# Recognizing a strand and an acidic loop on a BppU domain

An exposed strand offers a binder backbone hydrogen bonds, nonpolar side chains offer surface to bury, and an acidic loop holds water that is costly to displace. The site considered here, on a bacterial BppU N-terminal domain-containing protein, puts all three close together, and an antibody Fv must accommodate them at once.

Target: MAVQKNWEVDQNTTFKFQVQYTEDDEVTPIDLTGATAKMQVRDTKGGSKLAFTLTSPLGGITIDGPTGTLSIVITPTQTNKLFYPKSSYDVMVIDSNGNKIKIVEGFMTLSRSVTI

Starting Fv: VH: EVQLVESGGGLVQPGGSLRLSCAASGFSLSYFWMNWVRQAPGKGLEWVGEIKDKADGGTTHYAESVKGRFTISRDDSKNSLYLQMNSLKTEDTAVYYCARGYSSIFRIPRSGKHKYPWGQGTTVTVSS VL: DIVMTQTPLSLSVTPGQPASISCKSSQSLLDSYGNTRLNWVLQKPGQSPQRLIYEVSNRLSGVPDRFSGSGSGTDFTLKISRVEAEDVGVYYCMQDRDGLTFGQGTKLEIK

In silico complex, binder last:
């Protein structure tokens, strides 16, 4: 079951965050060695207009397998593709056994840039 | 199961001392800042103070109303948080809660269910 | 210290009607990781406090979708779209960016 997490994002900026996949104690890492990840951001939840996609390992998502940590970097070009006040996102992980897991989902609330 | 259990409350005279304990189970206390919060009878919730985890320096901060009288400590090897209360006043009468605080990384438990544990509280009564 | 100012301090609501609670912070609740550290807490009569919403708008598991949080910067709102009898209690806004400071509380009662 995915965790809900919302972010505030400034348009035309680099946005970075990290999440760690853990056991239910919220401290013991789940080993994600061999996993891949994908994140999509859309103007509404469930398949409206796609703003951008991030992928591991070179498409904006870096996985530290042994620590279960995903480091996510959204570029200024990508944050400039956000036009609605609120966009939906999720992060899907495919583990080394091929299981698809939605680990986190939520909204990105946009602060529009004055400087272009 | 993620739990916090407070203990050590009781009746004490003004000017006295009391030590509260908070035992954590189902998670390691060492990765979190920890807080004490209190609620006087018929009043709202009031923050007492915090202690940071070791990675963030292990330092403490206190509400102005308790500075110099209360000391927060932690023992990560026993998974426990403590509140030493000295020079107690009648206005310190309250239910005392411990609460898990800040963690710098957003953690995603396998079940998808975050825990924001509060204890059931321990009652401190300061009266003659 | 971050001061949290909450209005109104009391609400009396007919069942089925909406309720809205406002909270203002004395400084930004945005932390260095991009998280806005605003929470809503409910204390039902005779119970320990329970968190309903974290980071402005995220409902915890088991919180009905008639509860919604919104806001940014220093201004935040909790809305209950249709109040039910089980919603009675005291609602606090709470920041956890630096310590755990609370608004004064809003007592919700049923008319």
């Amino acid at each position: 079951m995915a965790v809900q997490k919302n972010w505030e994002v400034d348009q035309n900026t680099t946005f970075k965050f990290q999440v760690q996949y853990t056991e239910d104690d919220e401290v013991t890492p789940i080993d994600l060695t061999g996993a891949t990840a994908k994140m999509q951001v859309r103007d509404t939840k469930g398949g409206s207009k796609l703003a951008f996609t991030l992928t591991s390992p070179l498409g904006g998502i870096t996985i530290d397998g042994p620590t279960g940590t995903l480091s996510i970097v959204i570029t200024p070009t990508q944050t400039n593709k956000l036009f609605y006040p609120k966009s939906s996102y999720d992060v899907m992980v495919i583990d080394s056994n091929g299981n698809k897991i939605k680990i986190v989902e939520g909204f990105m609330t946009l602060s529009r840039s004055v400087t272009i | 199961e993620v739990q916090l259990v407070e203990s050590g409350g009781g009746l004490v005279q003004p000017g006295g001392s009391l030590r509260l304990s908070c035992a954590a189970s189902g998670f390691s206390l060492s990765y979190f800042w920890m807080n004490w919060v209190r609620q006087a009878p018929g009043k709202g919730l009031e923050w007492v103070g915090e202690i940071k985890d070791k990675a963030d320096g292990g330092t403490t901060h206190y509400a102005e109303s308790v500075k110099g009288r209360f000391t927060i400590s932690r023992d990560d090897s026993k998974n426990s948080l403590y509140l030493q209360m000295n020079s107690l006043k009648t206005e310190d009468t309250a239910v005392y809660y411990c609460a898990r605080g800040y963690s710098s990384i957003f953690r995603i438990p396998r079940s998808g269910k975050h825990k924001y544990p509060w204890g059931q509280g321990t009652t401190v009564t300061v009266s003659s | 210290d971050i001061v949290m100012t909450q209005t109104p301090l009391s609400l009396s609501v007919t069942p089925g009607q909406p309720a809205s609670i406002s909270c203002k912070s004395s400084q930004s609740l945005l932390d260095s990781y991009g998280n806005t550290r605003l929470n809503w807490v409910l204390q039902k009569p005779g119970q320990s406090p329970q968190r309903l919403i974290y980071e402005v708008s995220n409902r915890l598991s088991g919180v009905p979708d008639r509860f919604s949080g919104s806001g940014s910067g220093t201004d935040f709102t909790l809305k209950i779209s249709r109040v039910e009898a089980e919603d009675v209690g005291v609602y606090y806004c709470m920041q956890d960016r630096d310590g755990l400071t609370f608004g004064q509380g809003t007592k919700l009662e049923i008319k």

All structures and outcomes described here are computed, and none has been measured. Numbering runs sequentially along each chain and follows no antibody convention.

In the starting model, heavy-chain CDR-H3 pairs its backbone with target Q20 and T22 and runs beside the acidic loop from E23 to E26. The light chain meets target Q4 through E8. Each mutant is made from the running best and compared with it.

## 1. Heavy-chain R107->W

When R107->W is introduced into the starting design, predicted binding declines. This CDR-H3 arginine hydrogen-bonds to target Q20 and the backbone of E26, while resting against T22 and E26. Tryptophan cannot be placed reliably, so its contacts are unknown. A rigid, neutral ring is probably a poor substitute for a flexible cation beside an acidic loop. Arginine stays.

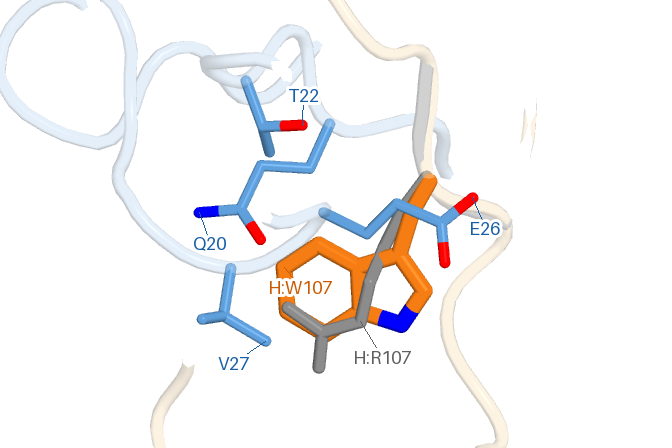
Heavy-chain R107->W, with the old side chain in gray, the new one in orange, and target Q20, T22, E26 and V27 in blue. Dashes in these pictures mark polar contacts in a single prediction; the text follows the consensus of the predictions, so the two can differ.

## 2. Heavy-chain Y102->T

The predicted effect of Y102->T on binding is positive. Neither residue makes a persistent target contact from this CDR-H3 position, although heavy-chain F32 gains contact with target E26. The smaller side chain may let neighboring loops settle differently, but the contacts give no direct explanation. T102 is carried forward.

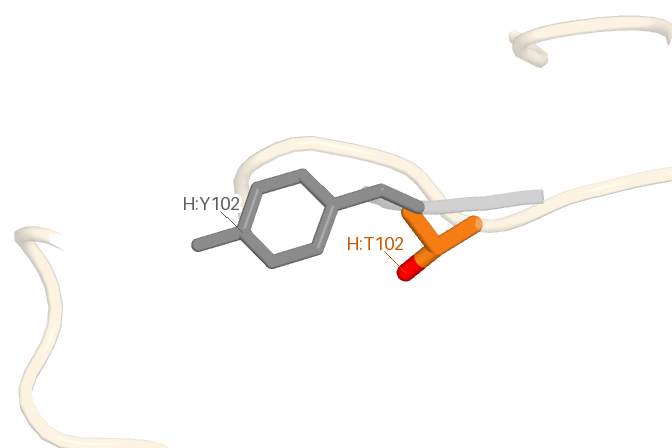
Heavy-chain Y102->T, with no target residue near enough to be drawn.

## 3. Heavy-chain P109->Y

Modelling P109->Y suggests much poorer binding. The proline lies against target E26, between CDR-H3 residues that bond to the target backbone. Tyrosine's position is uncertain. Its bulk, or the loss of proline's conformational restraint, may disturb that pairing. Proline is retained.

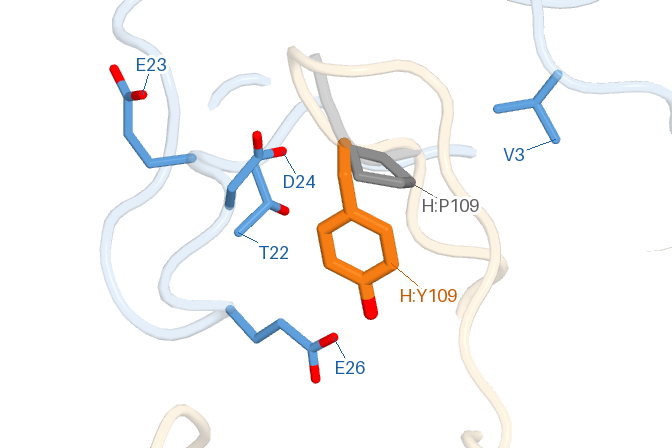
Heavy-chain P109->Y beside target V3, T22, E23, D24 and E26.

## 4. Heavy-chain R110->F

For the binder carrying R110->F, predicted association is disfavored relative to the running best. Phenylalanine preserves this CDR-H3 position's backbone bonds to target T22 and D24, still touches I30, and adds contact with M1 and Y21. However, the salt bridge to target E23 disappears, as does the contact between heavy-chain F32 and target E26. The added nonpolar contact apparently does not repay these losses, and arginine stays.

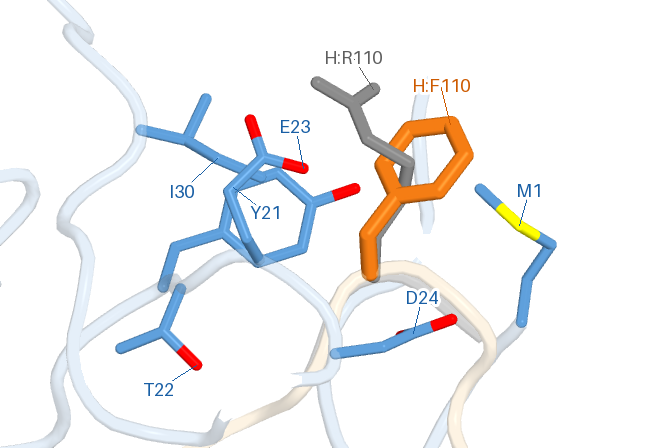
Heavy-chain R110->F among target M1, Y21, T22, E23, D24 and I30.

## 5. Heavy-chain F32->D

If F32->D is introduced, binding is expected to suffer. The CDR-H1 ring leans on target E26 and V27, whereas aspartate finds no lasting partner. Heavy-chain R107 also loses its bond to the target E26 backbone. Removing a broad surface and placing negative charge near an acidic loop could both contribute. The substitution is dropped.

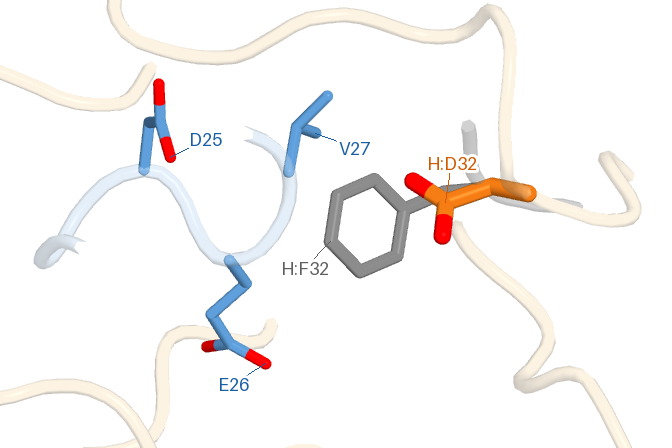
Heavy-chain F32->D near target D25, E26 and V27.

## 6. Heavy-chain G112->F

When G112->F is introduced into the running best, computed binding declines sharply. This CDR-H3 glycine only grazes target M1 and V3, and the model gives no dependable placement for phenylalanine. The loop may need glycine's backbone freedom or lack room for a ring, since sparse contact need not mean an empty pocket. Glycine remains.

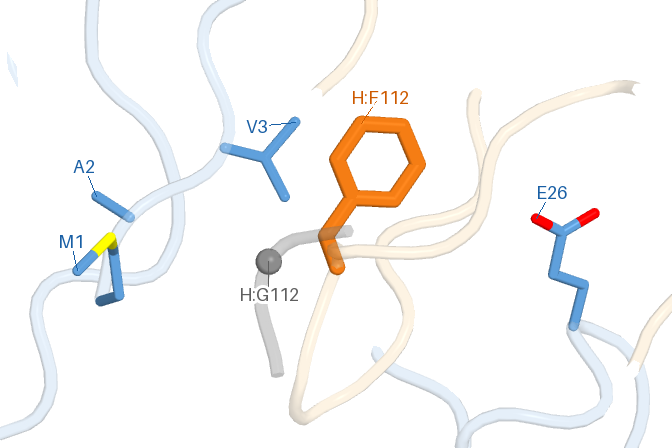
Heavy-chain G112->F with target M1, A2, V3 and E26.

## 7. Heavy-chain R100->I

The modelled effect of R100->I on binding is negative. Arginine, at the base of CDR-H3, forms a salt bridge with target E26. The shorter, uncharged isoleucine makes no consistent contact, and heavy-chain F32 loses its hold on target E26 and V27. Arginine plausibly both pairs the charge and helps position that ring, and it is kept.

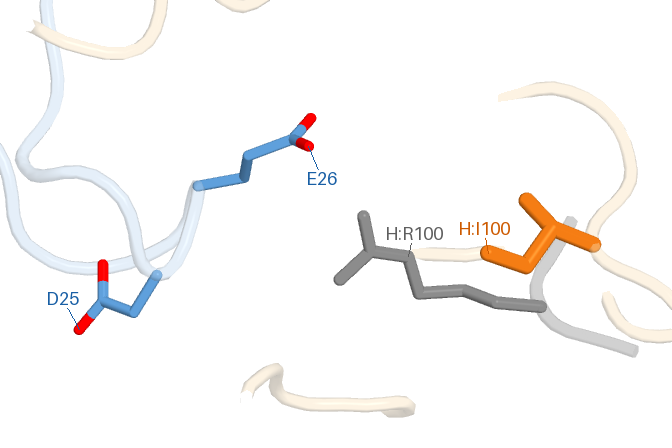
Heavy-chain R100->I near target D25 and E26.

## 8. Heavy-chain K115->W

Modelling K115->W suggests poorer binding. This CDR-H3 lysine bonds to target E26 through its backbone, while tryptophan hardly meets that residue. Target E26 also loses its contact with heavy-chain F32 and its hydrogen bond with heavy-chain H114, although heavy-chain S28 now touches target V27. The large ring may shift the backbone around the glutamate. The running best is unchanged.

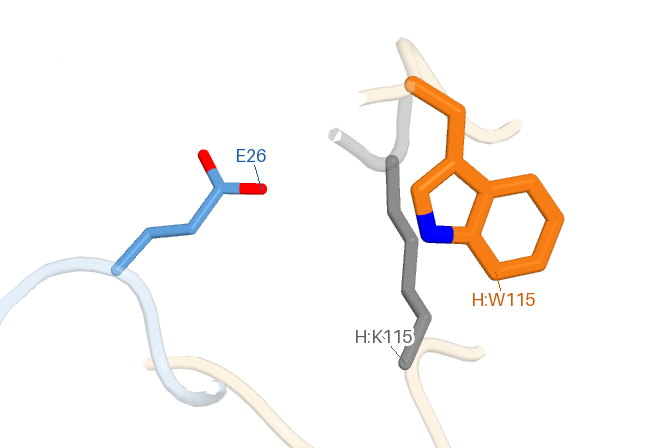
Heavy-chain K115->W beside target E26.

## 9. Heavy-chain H114->I

For the binder carrying H114->I, predicted association is strongly favored over the running best. The CDR-H3 histidine hydrogen-bonds to target E26, whereas isoleucine settles against target V3. Heavy-chain F106 and I108 also touch this valine, so isoleucine probably extends a hydrophobic cluster. The histidine's bond may be dispensable because target E26 still has partners in heavy-chain R100 and K115. I114 joins T102 in the running best.

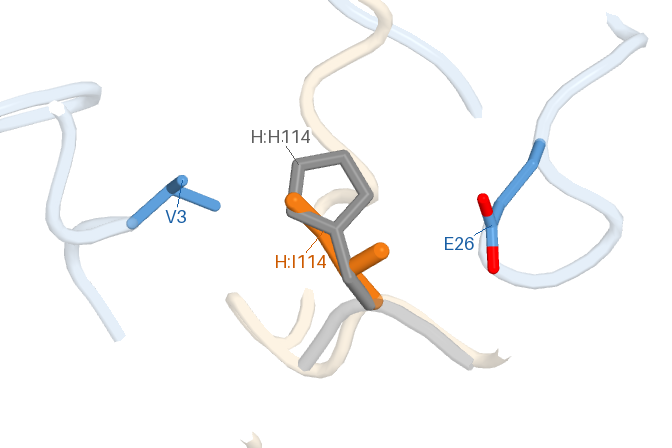
Heavy-chain H114->I with target V3 and E26.

## 10. Heavy-chain K115->Y

If K115->Y is introduced, the prediction is impaired binding. As with tryptophan, the backbone bond to target E26 gives way to a glancing contact. Hydrogen bonds from heavy-chain G112 to target M1 and from light-chain N58 to target N6, both present in the running best, also vanish. Light-chain Y33 and E55 gain contacts with target Q18 and K5, respectively, but apparently do not compensate. Both aromatic substitutions suggest that a side chain can matter by positioning its own backbone. Lysine stays.

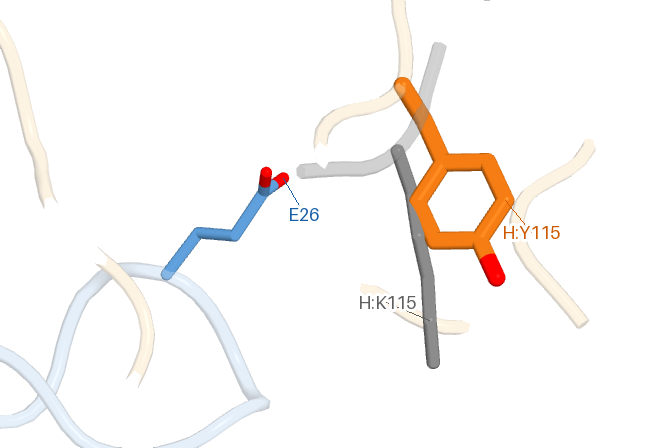
Heavy-chain K115->Y beside target E26.

## 11. Light-chain Y54->F

When Y54->F is introduced, predicted binding holds steady. This framework tyrosine hydrogen-bonds to the backbone of target Q4. Phenylalanine lacks the hydroxyl and only brushes target Q4 and K5. The bond seems to bring little net benefit, perhaps because water can replace it. With no gain, tyrosine is retained.

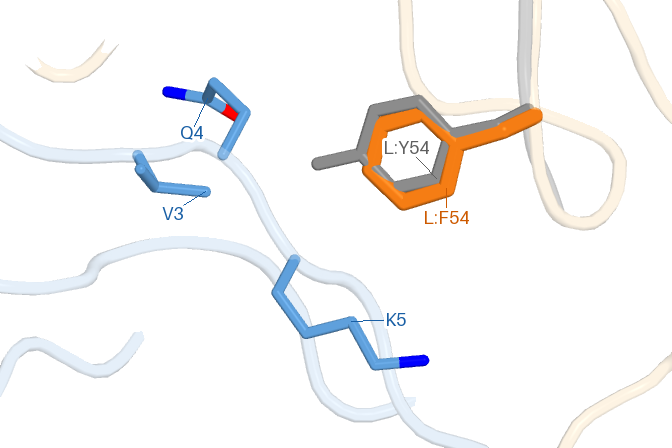
Light-chain Y54->F near target V3, Q4 and K5.

## 12. Heavy-chain R107->Q

The computed effect of R107->Q on binding is strongly negative. Glutamine keeps the hydrogen bond to target Q20 but gives up the contact with T22 and the bond to the E26 backbone. Heavy-chain G112 also loses its backbone bond to target M1. Together with the tryptophan mutant, this suggests that the position depends on arginine's combination of reach, charge and hydrogen-bond donors. The substitution is not kept.

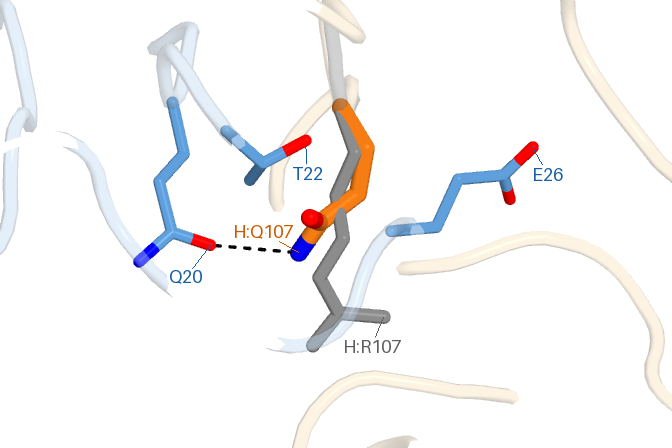
Heavy-chain R107->Q with target Q20, T22 and E26.

## 13. Light-chain N35->T

Modelling N35->T suggests better binding. Threonine preserves this CDR-L1 position's hydrogen bond to target K5 and gives up contact with W7. Elsewhere, heavy-chain I108 gains a backbone-mediated bond to target T22, and light-chain E55 gains close contact with target K5. Against this, heavy-chain R107 no longer touches target T22, and light-chain N58 loses a bond to target N6. The compact, branched residue may seat the Fv better, but these mixed changes identify no clear cause. T35 is carried forward.

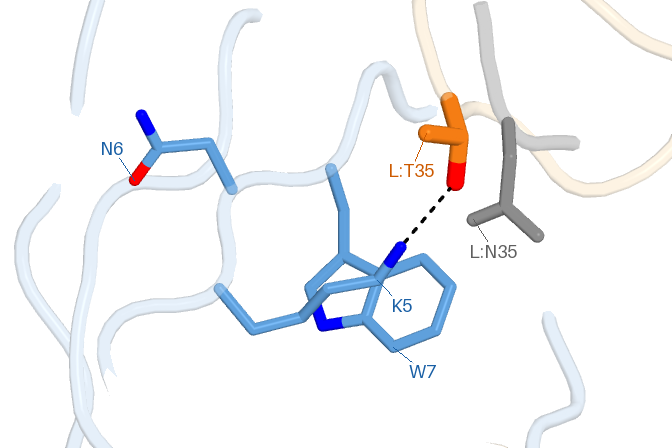
Light-chain N35->T beside target K5, N6 and W7.

## 14. Light-chain Y54->E

For the binder carrying Y54->E, predicted association is strongly disfavored. Glutamate loses the bond to target Q4 and makes no stable contact of its own. Heavy-chain R107 and light-chain N58 recover the contacts just lost, but heavy-chain I105, I108 and P109 lose interactions with target V19, T22 and D24, respectively. Since phenylalanine is tolerated, the likely cause is the missing ring or the added charge, more than the missing hydroxyl. Tyrosine remains.

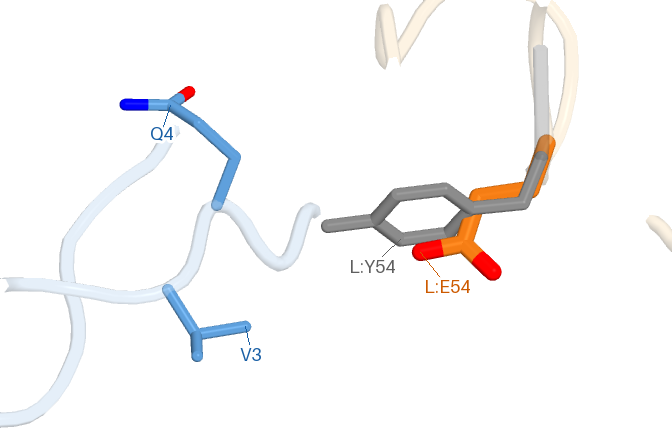
Light-chain Y54->E near target V3 and Q4.

## 15. Light-chain L30->V

If L30->V is introduced, essentially no change in binding is expected. Both side chains touch target E8 from CDR-L1, so leucine's extra length appears unimportant. The running best keeps leucine.

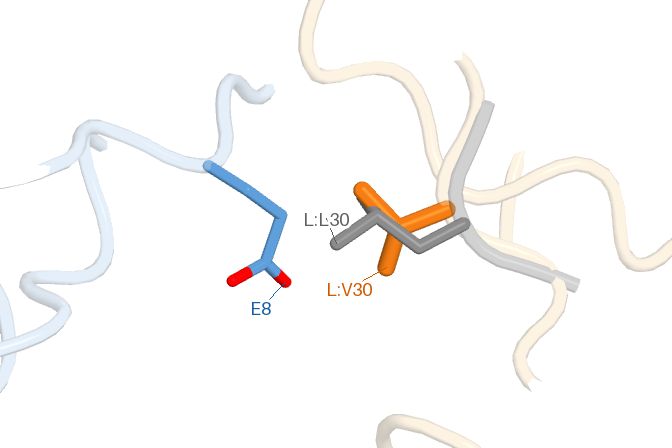
Light-chain L30->V beside target E8.

## 16. Heavy-chain P109->Q

When P109->Q is introduced, predicted binding falls steeply. Glutamine keeps proline's contacts with target D24 and E26, reaches E23 and adds a hydrogen bond to T22. Yet heavy-chain F32 loses contact with target V27, and heavy-chain I105 with target V19 and Q20. Tyrosine also fares badly here, which suggests that proline's shaping of the loop is worth more than added local contacts. Proline stays.

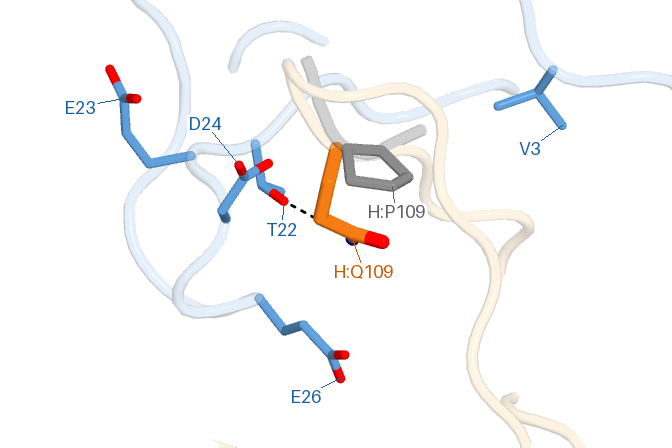
Heavy-chain P109->Q among target V3, T22, E23, D24 and E26.

## The resulting design

The overall best combines heavy-chain Y102->T + heavy-chain H114->I + light-chain N35->T. It is predicted to bind far better than the starting Fv, and its interface is modelled with confidence.

Final Fv: VH: EVQLVESGGGLVQPGGSLRLSCAASGFSLSYFWMNWVRQAPGKGLEWVGEIKDKADGGTTHYAESVKGRFTISRDDSKNSLYLQMNSLKTEDTAVYYCARGTSSIFRIPRSGKIKYPWGQGTTVTVSS VL: DIVMTQTPLSLSVTPGQPASISCKSSQSLLDSYGTTRLNWVLQKPGQSPQRLIYEVSNRLSGVPDRFSGSGSGTDFTLKISRVEAEDVGVYYCMQDRDGLTFGQGTKLEIK

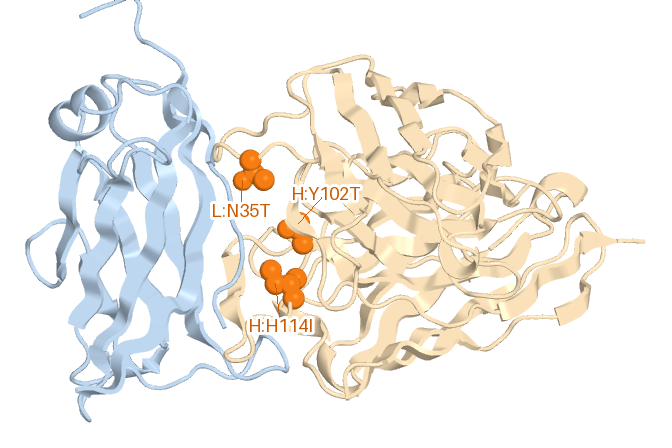
The final complex, with the target in pale blue, the binder in pale orange and the side chains that differ from the start as orange spheres.

## What this target asks of a binder

The predictions favor a CDR-H3 that pairs with the target backbone at Q20 and T22, with heavy-chain P109 and G112 apparently preserving its shape. Heavy-chain I105, F106 and I108, none of them varied here, cover the surface around target V3, V19 and Y21. The largest predicted gain comes from a branched aliphatic side chain at heavy-chain 114, against target V3.

At the acidic loop, the predictions favor arginine at heavy-chain 100, 107 and 110, lysine at 115 and the phenylalanine ring at 32. Threonine is preferred at heavy-chain 102 and light-chain 35, for less clear reasons. Light-chain 54 accepts either tyrosine or phenylalanine, and light-chain 30 either leucine or valine.

The same predictions argue against neutral replacements for those basic residues, acids at heavy-chain 32 or light-chain 54, and larger side chains in place of the loop's proline or glycine. A new local contact is a poor guide on its own, and must be weighed against what the rest of the interface loses.